A minibinder against a Chromatiaceae electron transfer protein

The starting design was a 92-residue minibinder that laid its first strand alongside a strand of its target, the CDP-4-dehydro-6-deoxyglucose reductase/toluene monooxygenase electron transfer component from Chromatiaceae. Nothing was measured at the bench; all structures and effects on binding were computed.

Target sequence: MNFKIEILPDGPTFTAESGETVLRAALRQAVELPNGCRSGHCGACAVTLKGGMIHYPSGMIEALHGQPAGTCLTCQAVAHSDLAIEIGPPPTLTL

Starting binder sequence: GSKSKAIEIAVFDPENGVYVNLRAILDENGILVIALRIIDENGRPRRRMFQIIPVRELERWARERRRFLREYLGDNADDFLRVFLEIVRELQ

Folding the sequences together gives this model.
């Protein structure tokens, strides 16, 4: 079972297999995404979720702590639907 | 000591302009702590729910929350709840 992942606004599309992280899927298909430690500690892989459902199989992800809604850590996140993402982390809350 | 397992699921529904975030902790005694947050696309919280249930009551919890979640996720609410139930089953 594969999910389509679209990079907005005009980026490439790639596919993630069930259980495959978004980042691993991109790298396997030569699609560039930001990354660093690839372990969920540094947050360098953060992008913005613009559509769809993700899950973090490793559970507690340190770099996700305190991040705004919409943060998708591609090194740890797996898709559970087709996704739309946008490069760059979401903006911080401006209240 | 006891060994707890954390769950985190996030959904963005562009038609409703909301993020739905579910965080849960399942402890080794079968107690599930569930935090559900609805956040608009500007990052403002719209709703939050916090519940502590025995994991054996999870399917009842999901049935009782289905209508509420459909207000925010529409037809995707069923898939969201199904995924959460599957993840909890895999951790047991």
């Amino acid at each position: 079972m594969n999910f389509k992942i679209e990079i907005l606004p005009d980026g490439p599309t790639f596919t993630a297999e069930s259980g495959e992280t978004v980042l691993r899927a991109a790298l396997r298909q030569a699609v560039e995404l930001p990354n660093g430690c690839r372990s969920g500690h540094c947050g360098a892989c953060a992008v913005t979720l613009k559509g769809g459902m993700i899950h973090y199989p490793s559970g507690m992800i340190e770099a996700l702590h305190g991040q705004p809604a919409g943060t998708c850590l591609t090194c740890q996140a797996v898709a559970h639907s087709d996704l739309a993402i946008e490069i760059g982390p979401p903006p911080t809350l401006t209240l | 000591g006891s060994k707890s397992k954390a769950i985190e699921i996030a959904v963005f529904d562009p038609e409703n302009g909301v993020y739905v975030n579910l965080r849960a902790i399942l402890d080794e005694n079968g107690i599930l702590v569930i935090a559900l947050r609805i956040i608009d696309e500007n990052g403002r919280p719209r709703r939050r729910m916090f519940q502590i249930i025995p994991v054996r009551e999870l399917e009842r919890w999901a049935r009782e929350r289905r209508r509420f979640l459909r207000e925010y996720l529409g037809d995707n609410a069923d898939d969201f709840l199904r995924v959460f139930l599957e993840i909890v089953r895999e951790l047991q």

Binder residues E8, A10 and F12 made backbone hydrogen bonds with target Y56, I54 and G52, respectively. The binder's second and third strands reached the target loop at A69 and G70, while its second helix covered target M53, H55 and H80. Each variant was made from the best design so far, the incumbent, and compared with it.

The first variant changed I to Q at position 87, in the second helix, where isoleucine rested against target H55. Predicted affinity fell. Glutamine hydrogen-bonded to H55, but binder Y19 lost its bond to the backbone of target L49. The new polar contact may not have repaid that loss and the cost of shedding water.

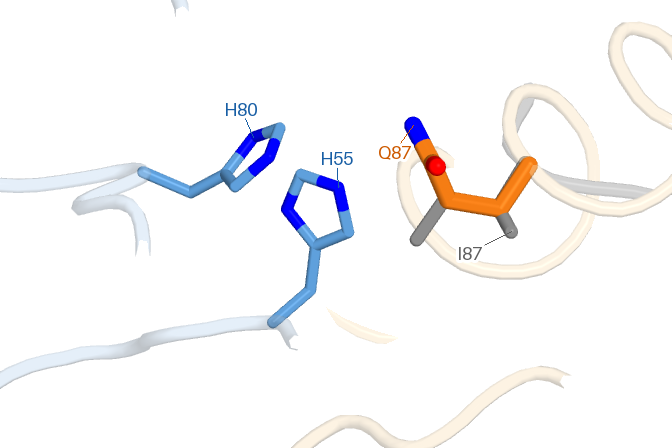
I to Q at position 87 beside target H55 and H80, with the old side chain gray, the new one orange and target residues blue. Only one of the repeated predictions is pictured each time, with dashes for its possible hydrogen bonds; the text follows the consensus of the predictions, so the two can differ.

Next came E to M at position 8, in the first strand, where glutamate lay against target Y56. Predicted affinity rose, and this variant became the incumbent. Methionine kept the backbone bond and Y56 contact while also reaching target G59, M60 and L64, and binder Y19 now packed against target L49. A flexible, uncharged side chain probably suited this largely nonpolar patch better than a carboxylate.

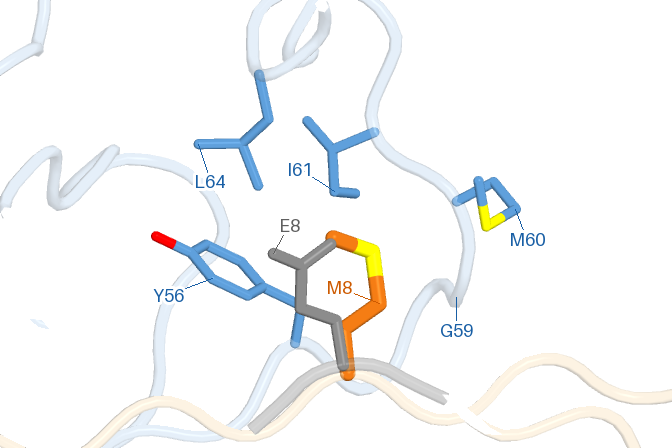
E to M at position 8, with target Y56, G59, M60 and L64.

Four changes followed together: F to Y at position 12, Y to W at position 19, N to Q at position 42 and F to A at position 80. F12 had covered target L49 through G51, second-strand Y19 had touched target L49, A69 and G70, and helical F80 had met target M53; loop residue N42 had no lasting partner. Predicted binding was greatly reduced. Tryptophan reached target T48, P90 and P91, but alanine scarcely met M53, and binder M8 lost target G59 and M60. Uncovering M53 may have been costly, though no change was isolated.

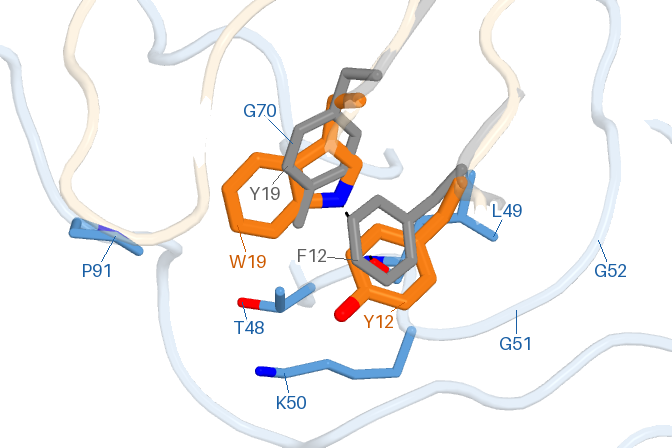
Y to W at position 19 and F to Y at position 12, with target T48 through G52, G70 and P91.

At position 11, where first-strand valine touched target G52 and M53, the change was V to M. Predicted binding was essentially unchanged, so the incumbent stayed. Methionine contacted only M53, suggesting that its extra length found nothing useful.

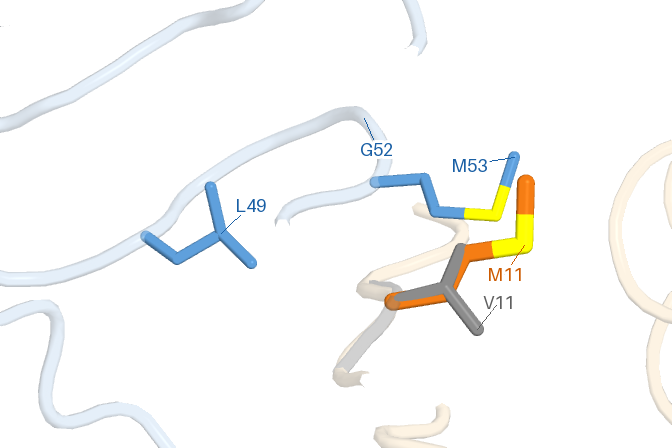
V to M at position 11, with target L49, G52 and M53.

The helix's contact with target H55 was altered by I to H at position 87. Predicted affinity fell sharply. Histidine touched target H55 and H80 and hydrogen-bonded to the latter, yet binder Y19 lost its hold on target L49 and binder M8 lost target M60. As with glutamine, a local hydrogen bond may have come at the expense of the fit elsewhere.

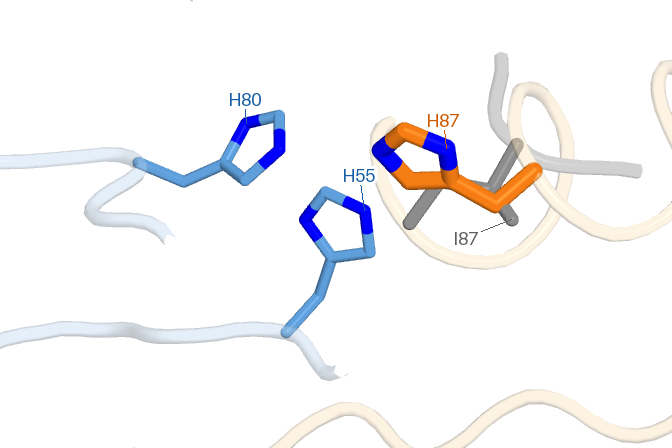
I to H at position 87, with target H55 and H80.

Another variant combined P to A at position 14, N to G at position 21, F to V at position 80 and I to L at position 87. The loop proline had grazed target K50 and G51, the strand asparagine had grazed target A69, and the helix residues had covered target M53 and H55. Predicted affinity was much lower. Both helix contacts survived, but binder Y19 again let go of target L49, and binder M8 of target M60. Removing a proline and putting glycine in a strand could have loosened the binder.

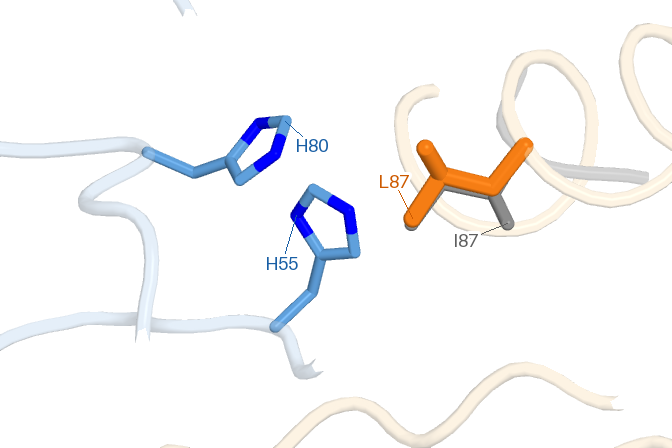
I to L at position 87, with target H55 and H80.

M to F at position 8 was tried with R to W at position 23, N to F at position 42 and I to H at position 87. M8 had spanned target Y56, G59, M60 and L64, second-strand R23 had met target M60, and I87 had met target H55; N42 had no steady contact. Predicted binding was strongly reduced. F8 lost G59 and M60, W23 retained M60, F42 brushed target L93, and H87 hydrogen-bonded to H55. A rigid ring may have fitted position 8 less well, but histidine at 87 had already been damaging alone.

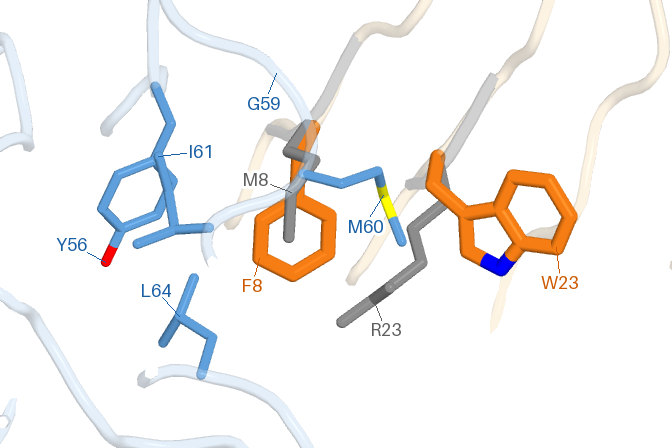
M to F at position 8 and R to W at position 23, with target Y56, G59, M60 and L64.

The next set was A to E at position 6, F to A at position 12, Y to P at position 19 and V to T at position 83. First-strand A6 had touched target G59 and M60, F12 and Y19 had shared target L49, and helical V83 had touched target M53 and H80. Predicted affinity fell a long way. Most contacts persisted, and E6 added a bond to the backbone of M60, but P19 lost L49 entirely. Proline tends to disrupt strands, and removing two aromatic rings probably thinned the packing.

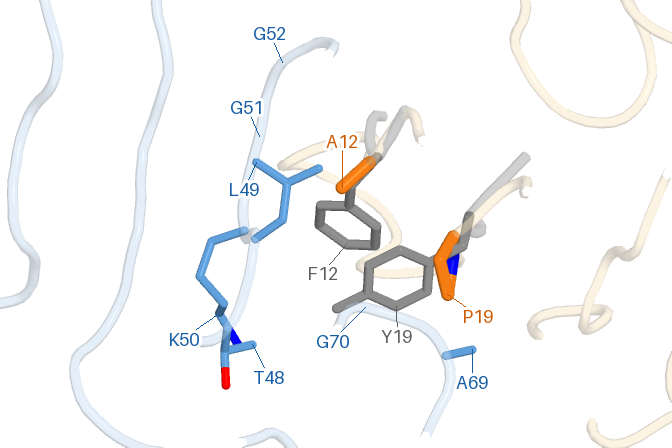
F to A at position 12 and Y to P at position 19, with target T48 through G52, A69 and G70.

F to D at position 12 and Y to S at position 19 replaced the same rings beside target L49. With them came G to M at position 43, a loop site without steady contacts, and I to Y at position 87, next to target H55. Predicted affinity was far lower. The binder could not be placed reliably, so no new contacts could be read. Small polar residues may have been unable to replace the aromatic surface.

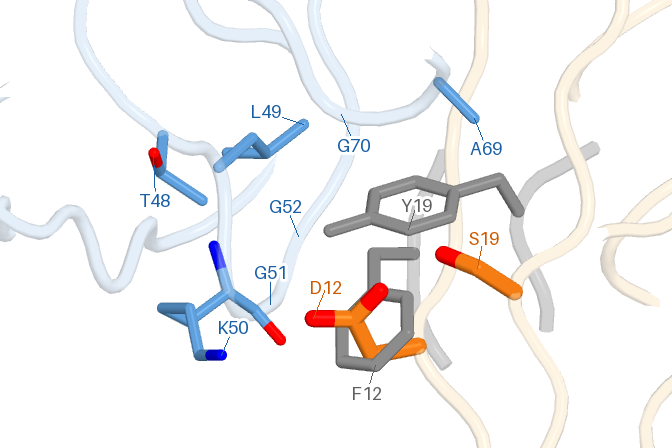
F to D at position 12 and Y to S at position 19, with target T48 through G52, A69 and G70.

A further variant carried A to V at position 6, M to Y at position 8, F to L at position 12 and G to Y at position 43. A6 and M8 had shared target G59 and M60, F12 had covered target L49 through G51, and G43 had lacked a partner. Predicted binding was greatly reduced. V6 and L12 kept their predecessors' contacts, and Y43 reached target P90, P91 and L93. Y8, like phenylalanine, lost G59 and M60, a possible contributor that could not be separated from the other changes.

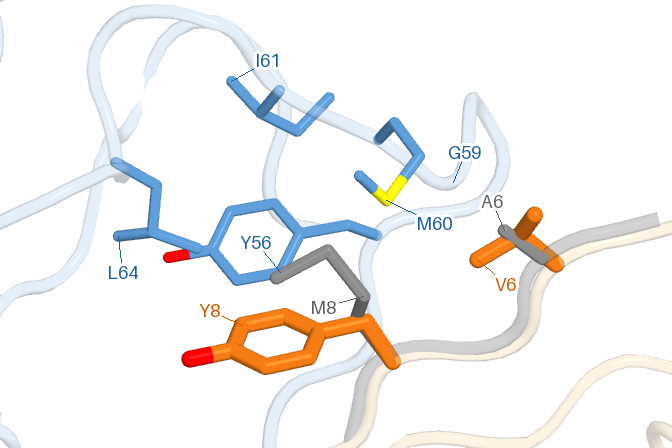
M to Y at position 8 and A to V at position 6, with target Y56, G59, M60 and L64.

V to L at position 11 enlarged the side chain lying against target G52 and M53. Predicted affinity held about level, and valine was retained. Leucine touched the same two residues, so the added carbon apparently offered little.

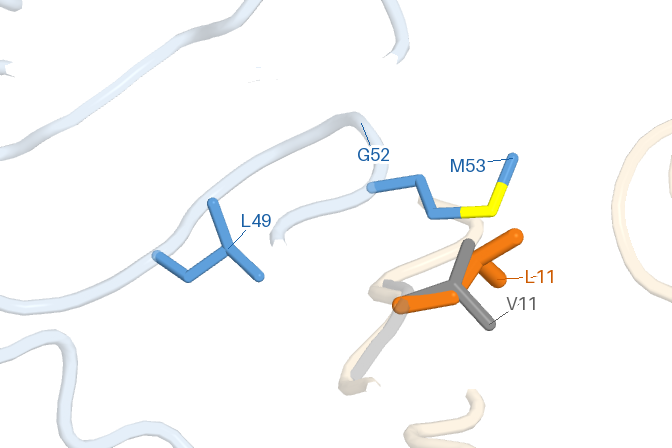
V to L at position 11, with target L49, G52 and M53.

The first strand then received A to G at position 6, A to E at position 10, V to D at position 11 and F to Y at position 12. On the target, A6 had touched G59 and M60, A10 had touched I54, V11 had met G52 and M53, and F12 had covered L49 through G51. Predicted affinity fell. The backbone bonds and the ring's contacts survived, and D11 still met M53, but G6 made only faint contact and E10 traded I54 packing for a bond to the backbone of target G70. Placing two charges near nonpolar side chains was plausibly unfavorable.

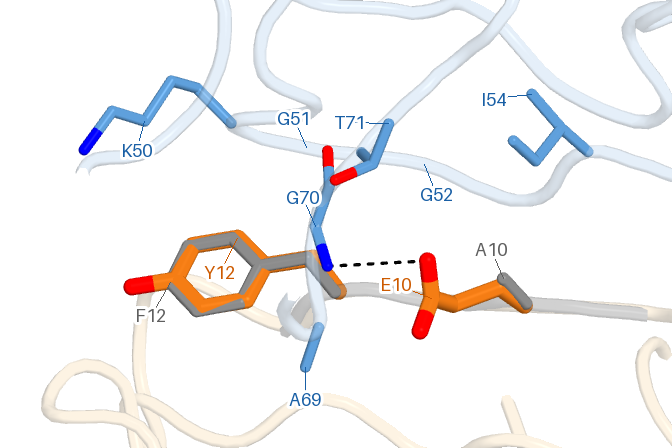
F to Y at position 12 and A to E at position 10, with target K50 through G52, I54 and G70.

K to H at position 3 came with A to S at position 6, I to M at position 7 and A to L at position 10. Loop residue K3 and strand residue I7 had no steady contacts, while A6 had met target G59 and M60 and A10 had met target I54. Predicted binding was improved, and all four changes joined M8 in the new incumbent. L10 kept the backbone bond and bridged target I54 and L49. H3 stayed unengaged, S6 and M7 only skimmed the target, and M8 lost G59 and M60, so those two contacts seemed dispensable. Leucine's added nonpolar packing was the likeliest explanation, though it was never tested alone.

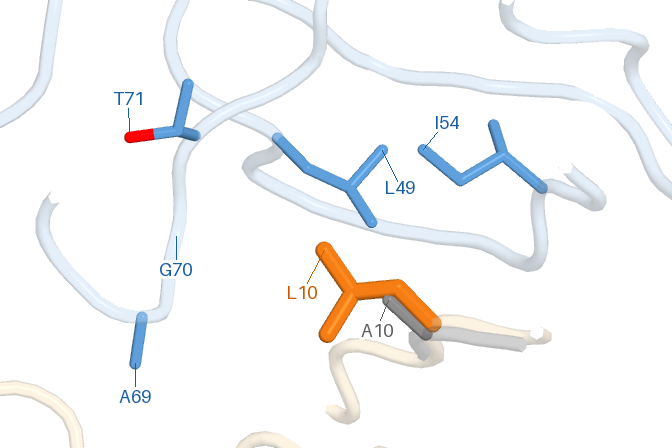
A to L at position 10, with target L49, I54 and A69 through T71.

On this background, V to A at position 11 shortened a side chain touching target M53. Predicted binding was about the same, leaving the incumbent in place. Alanine still reached M53, suggesting that this contact needed little bulk.

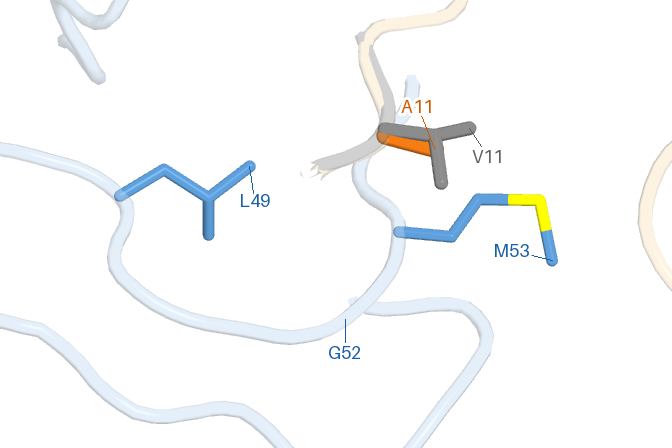
V to A at position 11, with target L49, G52 and M53.

V to M at position 11 was then combined with R to L at position 46, F to A at position 50 and I to R at position 87. V11 had touched target M53 and I87 target H55, while binder R46 and F50, in the fourth strand, had no steady contacts. Predicted affinity hardly moved, and none of the changes was kept. M11 retained M53, and R87 lay against target H55 and H80. Arginine's long hydrocarbon stem may have stood in for isoleucine, although offsetting effects were possible.

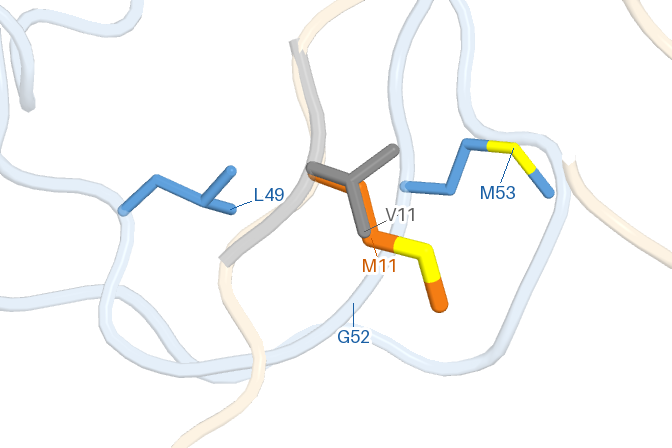
V to M at position 11, with target L49, G52 and M53.

M to L at position 7 replaced a first-strand residue that brushed target H55, Y56 and G59. Predicted binding was effectively unchanged, and methionine stayed. Leucine made the same glancing contacts, as might be expected at the interface's margin.

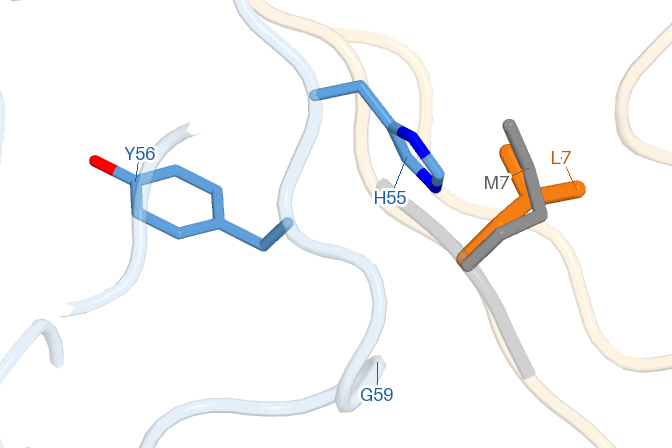
M to L at position 7, with target H55, Y56 and G59.

Another variant joined F to L at position 12, I to A at position 39, F to L at position 80 and V to A at position 83. F12 had covered target L49 through G51, third-strand I39 had touched target A69, and both helix residues had met target M53, with V83 also reaching target H80. Predicted affinity was lower. The leucines preserved the old contacts, but A39 lost A69 and A83 lost H80. Shrinking four nonpolar side chains together probably left a looser fit.

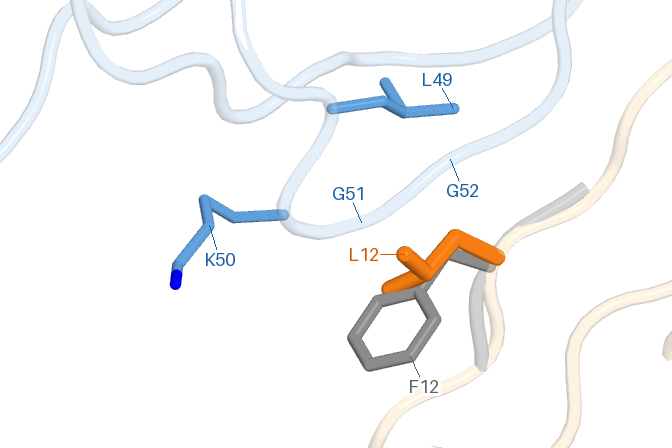
F to L at position 12, with target L49 through G52.

The best design overall carried H3, S6, M7, M8 and L10. Its predicted affinity was far higher than that of the starting design, and its interface was modelled with confidence.

Final binder sequence: GSHSKSMMILVFDPENGVYVNLRAILDENGILVIALRIIDENGRPRRRMFQIIPVRELERWARERRRFLREYLGDNADDFLRVFLEIVRELQ

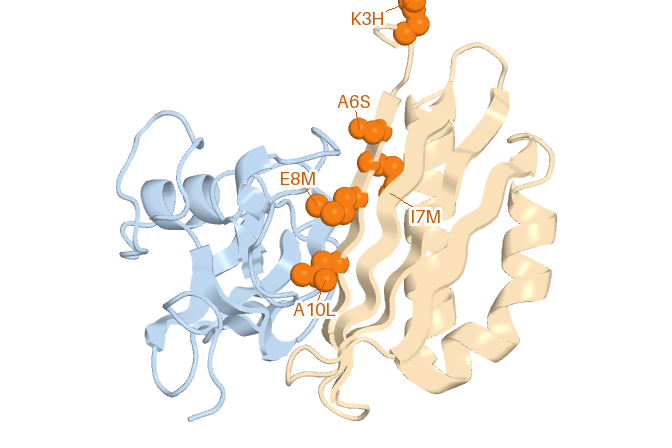
The final complex, with the target pale blue, the binder pale orange and side chains that differ from the start as orange spheres.

The predictions favored a binder that paired its first strand with target G52, I54 and Y56 and surrounded that pairing with nonpolar packing. The clearest preference was methionine at position 8, against target Y56 and L64. Leucine at position 10, spanning target L49 and I54, had support only from a combined change. Combined changes also argued for keeping aromatic F12 and Y19 around target L49, I39 against target A69, and F80 and V83 over target M53. Position 11 accepted nonpolar residues of several sizes, and nothing tried bettered isoleucine at position 87, beside target H55.

The predictions disfavored glutamine or histidine at position 87 and, less certainly, rings at position 8, acidic residues at positions 10 through 12, and trimming several packing residues at once. Extra hydrogen bonds or contacts with the target's tail did not bring higher predicted affinity in variants that gave up contacts along the central interface.